The site on patatin posed a problem of covering greasy side chains while satisfying the polar backbone between them. It consisted mostly of loops rich in phenylalanine, leucine and proline, with a few aromatic residues from helices and no charged side chain to pair with. All structures and binding outcomes described here were computed predictions, untested by experiment.

Target sequence: MAVVTRGRGEGEVLRGRTTSTSCSTSSLRRGRRGAGRCRCRARGGKPPPPETGEEGGTTTAVTCDLVLSSGFLAFASHAGFLKGCEGMRIKGIMGTSAGAITGSLFSAGYSAEDILRETTRDPPWKLLRPNLFFWEGLFCLDAVVERMRELLPATFEELTEVDFACAVLSSEGAYTVVDSGALPEAVVASAAIPFLFKKVEIPGREDEGPFADGGARERVGLAPWRERVRASRSGDPPLALVHLIQRSFGPFSGNDDMSSVQETHYSQVTSPKSGVTLLSLGDYEKQYEEARARTKARIADLGQQAPRRVKSKKKV

Starting design, a 68-residue minibinder: SQARAEAFQEQFIRLAFERPDLKGNMTRGEFKALFDALIDAFQRFAKGEEDAAFDILDDVEEKLKDFQ

The two are predicted to dock like this:
């Protein structure tokens, strides 16, 4: 599932774990959202120049939300999609399964290249442990949870620059959008595929837990995202860019039909199922680059379609 | 090779997802043995014992035919 190796070299323990009493002001405080990080998470390193006089064409980045579908081990494709979104102003991200893992890392300030590196260091099996009790799933995700705790801040609230949410199923099978509280555990729970992986507990949600992969019910998450955005933000939602990973196998056949979304303010990029397996990384670089290229092409098409000024559209 | 890993994963996951459906006439001991075989096959493939891993999966698949 999620082969997330440690990788920031120095400073990784600086993420402010749960006990975060580690005021360790280590020089690499990228875990402190809002601390001088741009959308690309301080990637460009320098603050962007003043907008005045910067360029003549499109002087402002287009604002959008991203919706990253489930897709078995589709980390490289999602990372490529995120790379193709360079230049956009990413306001929010909804992730399911592999989309939650990649989306949470991006929301925490990792570049697309960092995400690719972290998810392809080793074949996924290196972080999987067989369960003692087969009815709970073939493997447990404890090592994946520990790894995500090293990489992510402890809570959703620490993500100050991107409005991130992910999709899980409660112990009673209720589709649940998680957007507060314990972050690493929610992200891994979103990838806990039924029967393959043991369900994951989310601290603070013990009454609803343990949790499973939301992709077993809703692979994409656009409609639930829009419902949440409408409930929590004023004004019309921005364009949603959807990255849909084609279906891999039967038990991961949750709904990916978006015809129920009443708002049409979204655009879709579709990538093939991942070539990464639990036992081999495959040609993940090709998956990354192809997703990047599809995404850039789609965004270029949007830029050629003059955006419409929708007057007095207070409708909700 | 990548092709063999893909073929192994396809068979492995298919058999793993059939296990919840086999509770009807399988004893707990039989279920445990098949579970252990699936894990053994996975670990052997990871160690490079690919032919042995496929042989185990084929045996599991054949044995599952004995249950309704």

The binder met the target with two helices. Each step applied swaps to the reference, meaning the best design up to that point.

The first step, F31L/A46Y, altered helix 2, where F31 had rested against target F134 and A46 against target W125. Predicted affinity was far lower, and the starting design remained the reference. The variant could not be placed reliably, so its contacts were unknown. Loss of an aromatic partner for F134 or crowding near W125 may have been responsible.

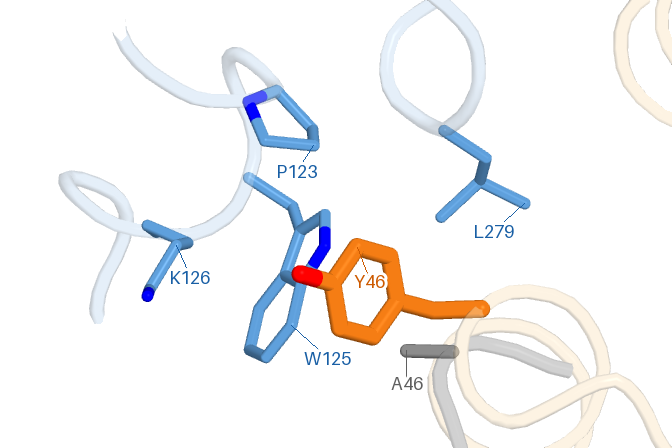
Binder swap A46Y near target W125 and L279, with the old side chain in gray, the new one in orange and target residues in blue. Here and below, any dashes link polar atoms that lie close in one sampled model; a bond that most other predictions lack is treated as absent in the text.

In A16R/K32E, the binder's alanine had only grazed target L138, while its lysine had lain against target F134. By the model, this variant was much less likely to bind, and it was dropped. No dependable complex emerged. Arginine may have brought charge into a nonpolar area, and glutamate offers an aromatic ring less hydrocarbon than lysine does.

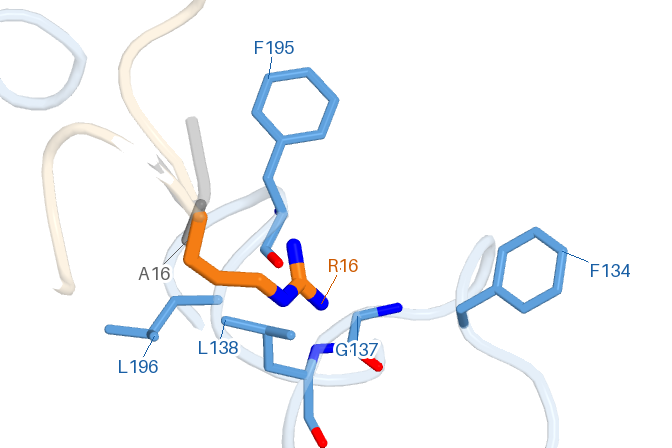
Binder swap A16R, overlaid on the earlier design's pose, with target F134, L138 and F195.

Q9N/F17Y changed helix 1. Q9 had touched target F72 and T277 and hydrogen-bonded to the backbone of L278, and F17 had sat among target I193, L196, F249 and P251. Predicted affinity fell sharply, leaving the reference unchanged. The binding geometry was uncertain. The shorter asparagine might not have reached the backbone, although the swaps were not tested separately.

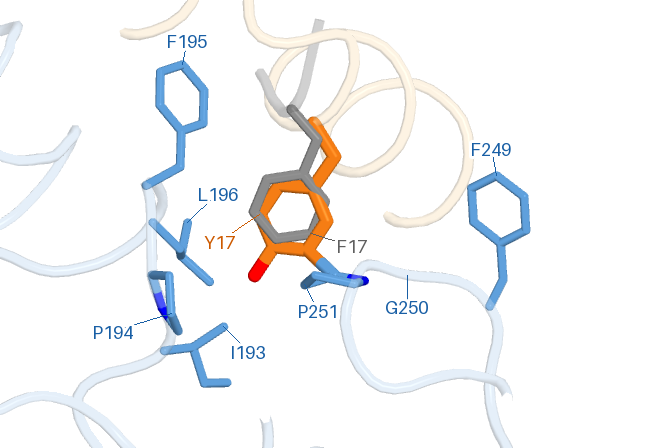
Binder swap F17Y beside target I193, P194, F195 and P251.

Next came Q2H/K23R, at opposite ends of helix 1. Q2 had hydrogen-bonded to target S280 and the backbone of G275 and G282, also leaning on G282, whereas K23 had no lasting contact. The model rated this design more likely to bind, and it became the reference. H2 preserved the glutamine's interactions and added packing against S280, while R23 stayed free of steady contacts. Elsewhere, binder R28 now met target W135. The histidine ring plausibly supplied extra surface without sacrificing hydrogen bonds, but an indirect contribution from R23 could not be excluded.

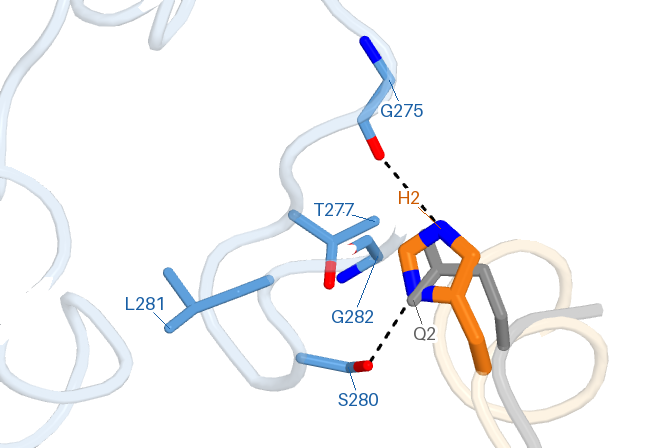
Binder swap Q2H with target G275, S280 and G282.

Q9W/R28F replaced the glutamine that touched target F72 and T277 and bonded to the L278 backbone, along with the helix 2 arginine lying on target W135. Modelled affinity was much lower, and neither swap was kept. Without a trustworthy placement, the cause could only be inferred: tryptophan is bulky and cannot reproduce glutamine's hydrogen-bonding geometry, though losing the arginine may also have mattered.

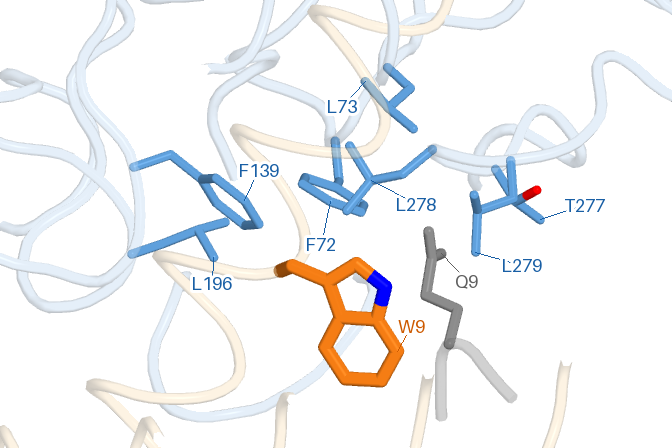
Binder swap Q9W, superimposed on the earlier design's pose, near target F72, T277 and L278.

F17W/A46F enlarged two binder side chains. In the reference, F17 contacted target I193, F195, L196, P251 and F252, and A46 contacted target W125. The result was far less likely to bind in the model and was set aside. It had no well-defined position on the target. Either larger side chain might have exceeded the available room, even in hydrophobic surroundings.

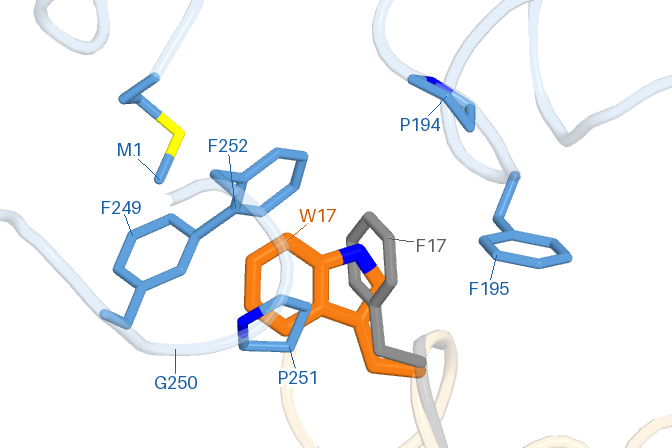
Binder swap F17W, laid onto the earlier design's pose, with target F195, P251 and F252.

The following step, F31V/F42M, removed aromatic rings from helix 2. F31 had touched target F134, and F42 had nestled among target W125, F139, L278 and L279. A large drop in predicted affinity followed, so the reference stood. The new contacts could not be assigned with confidence. Small valine and flexible methionine may have been poor substitutes for flat rings against such an aromatic surface.

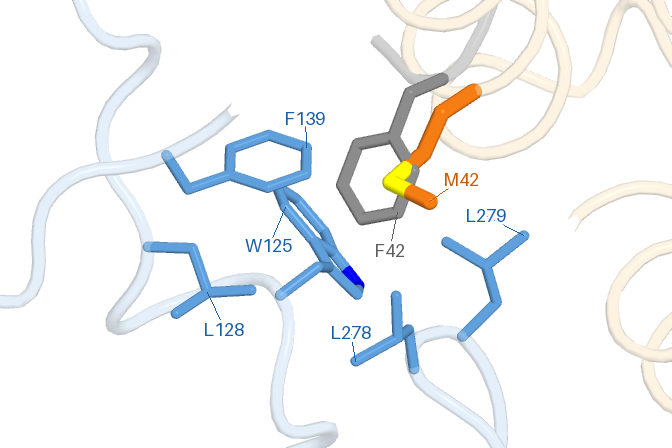
Binder swap F42M among target W125, F139, L278 and L279.

H2L/R28W exchanged the histidine bonded to target G275, S280 and G282 and the arginine beside target W135. The model judged binding much less likely, and the pair was discarded. No reliable arrangement was found. Leucine's side chain cannot form hydrogen bonds, which suggested one cause, and the replacement of R28 by a bulky ring offered another.

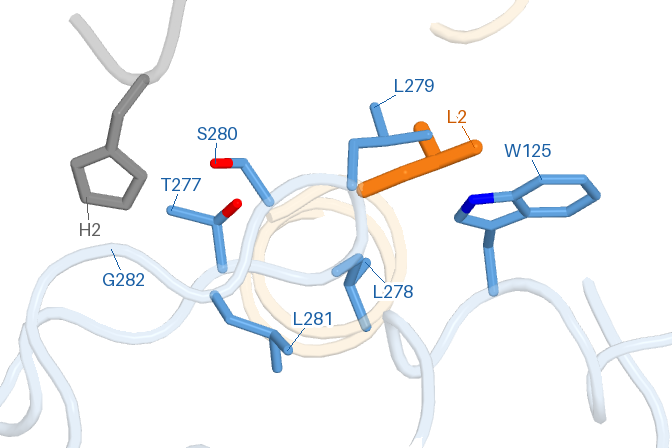
Binder swap H2L, overlaid on the earlier design's pose, near target S280, L281 and G282.

I39M/F45V kept both helix 2 positions hydrophobic. I39 had contacted target P130, L138 and F139, and F45 had contacted target L279. Predicted affinity was lower, and the reference was retained. M39 still reached P130 and F139 but not L138, while V45 stayed on L279. Binder I13 also lost target L196, and binder L38 lost target L138. Thinner hydrophobic packing across the interface was the likely explanation.

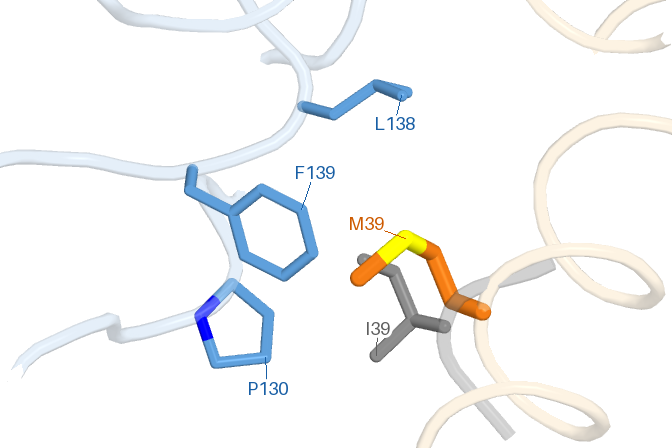
Binder swap I39M with target P130, L138 and F139.

F17Y/R19W returned to helix 1, where F17 lay against target I193, F195, L196, P251 and F252 and R19 had no steady partner. Predicted affinity rose, and both swaps were carried forward. Y17 touched a smaller patch, F195 and P251, but hydrogen-bonded to the backbone of target P194. W19 reached target L138, and binder R28 gained target F134. The new bond and the added nonpolar cover could each have helped. The contrast with Q9N/F17Y pointed to Q9N as the earlier liability, without isolating it.

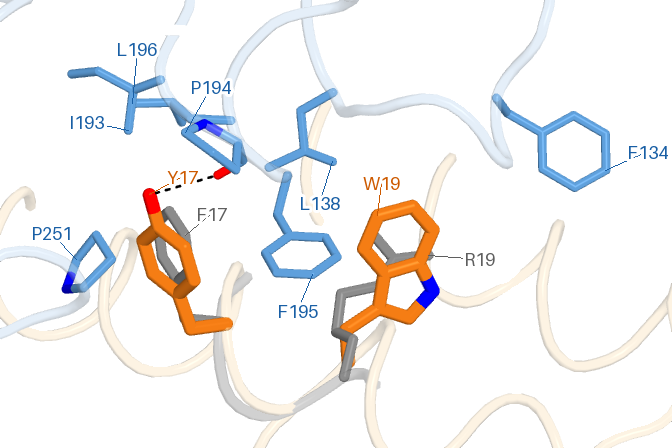
Binder swaps F17Y/R19W with target L138, P194, F195 and P251.

F8Y/Y17R modified the binder ring resting on target L279 and replaced the tyrosine engaged with target P194, F195 and P251. This design was predicted to be far less likely to bind and was not adopted. Y8 still touched L279, but R17 retained only F195. A new hydrogen bond from binder R23 to the backbone of target W135 apparently did not compensate. The lost ring and backbone bond at position 17 offered the simplest explanation, though the hydroxyl of Y8 might also have carried a cost.

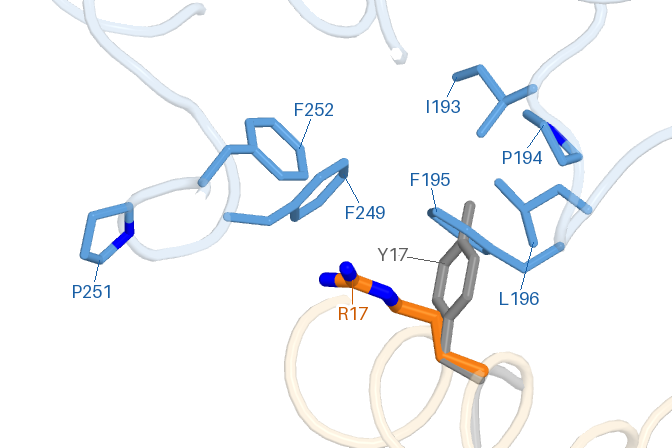
Binder swap Y17R beside target P194, F195 and P251.

P20F/F35Y involved both helices. P20 had touched target F195, and F35 had lain against target F134 and L138. The computed affinity was higher, making this the new reference. Both replacements kept those contacts, and Y35 added hydrogen bonds to the backbone of target N131 and L138. Binder A16 gained target L138 and binder W19 gained target F134, while binder R28 lost F134 and binder L38 and I39 lost L138. The tyrosine probably helped by satisfying loop backbone with its ring still in place. Removing proline might also have favored helix 1.

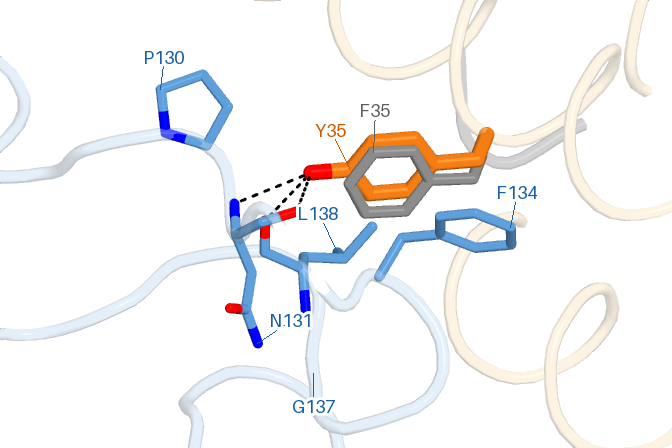
Binder swap F35Y with target N131, F134 and L138.

I13W/A46V added bulk where binder I13 met target F72 and binder A46 met target W125. Predicted affinity declined steeply, and the reference held. W13 kept F72 and extended to target I193, L196, F249 and G250, V46 remained on W125, and binder W19 lost target F134. The broader contacts did not explain the result. Strain from the larger side chains, or valine's weaker preference for helices, was possible.

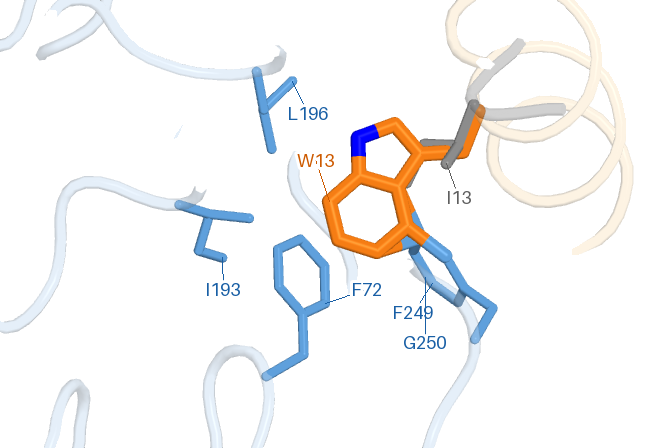
Binder swap I13W among target F72, I193, L196 and F249.

In Q9L/F20M, the binder's glutamine had contacted target T277 and bonded to the L278 backbone, and its phenylalanine had rested on target F195. The model found the variant much less likely to bind, so it was rejected. L9 touched target F72, T277 and L278 but lacked the hydrogen bond, and M20 stayed against F195. Extra packing may have failed to replace that bond, consistent with the other Q9 variants, although the lost ring at position 20 could have contributed.

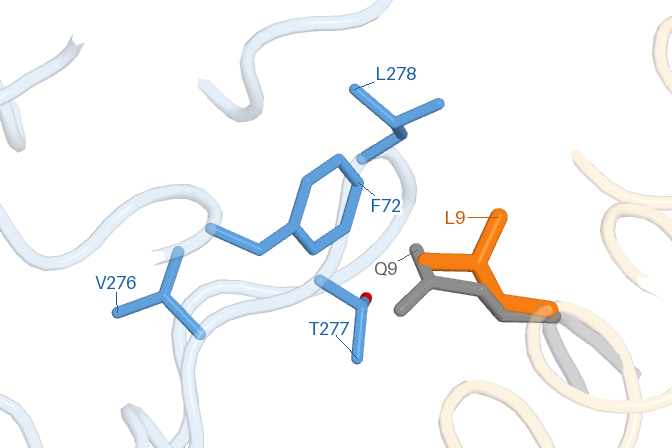
Binder swap Q9L near target F72, T277 and L278.

The best design overall carried Q2H/F17Y/R19W/P20F/K23R/F35Y. Its predicted affinity was far higher than that of the start, and its interface was modelled with confidence.

Final sequence: SHARAEAFQEQFIRLAYEWFDLRGNMTRGEFKALYDALIDAFQRFAKGEEDAAFDILDDVEEKLKDFQ

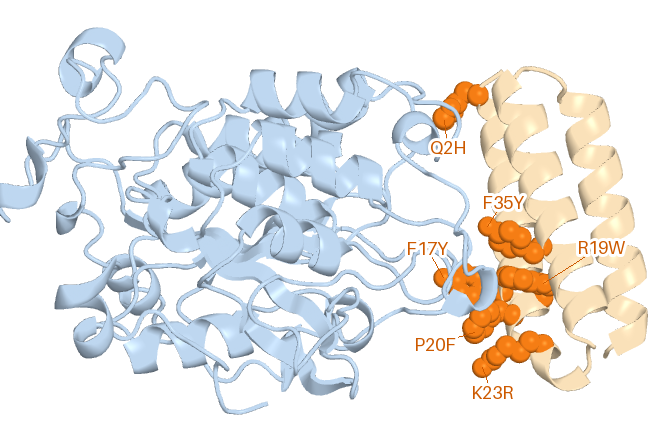
The final complex, with the target in pale blue, the binder in pale orange and side chains that differ from the start as orange spheres.

The predictions favored a hydrophobic, largely aromatic binder face that also hydrogen-bonded to the target's loop backbone. The polar anchors were binder H2 at target G275, S280 and G282, binder Q9 at target L278, binder Y17 at target P194, and binder Y35 at target N131 and L138. Around them, binder W19 and F31 covered target F134, with R28 and K32 alongside, and binder F20 covered target F195. Binder F12, I39 and F42 gathered around target F139, while binder F8, F42 and F45 met target L279.

Because swaps came in pairs, the preference at any single position remained an inference. The model disfavored designs that replaced glutamine at binder position 9, enlarged alanine at 46, removed rings at 31, 42 or 45, or put aromatics at 28. The same held for designs with arginine at 16 or 17, glutamate at 32, leucine at 2 or tryptophan at 13. It preferred side chains that fitted the hydrophobic surface while keeping or adding backbone hydrogen bonds.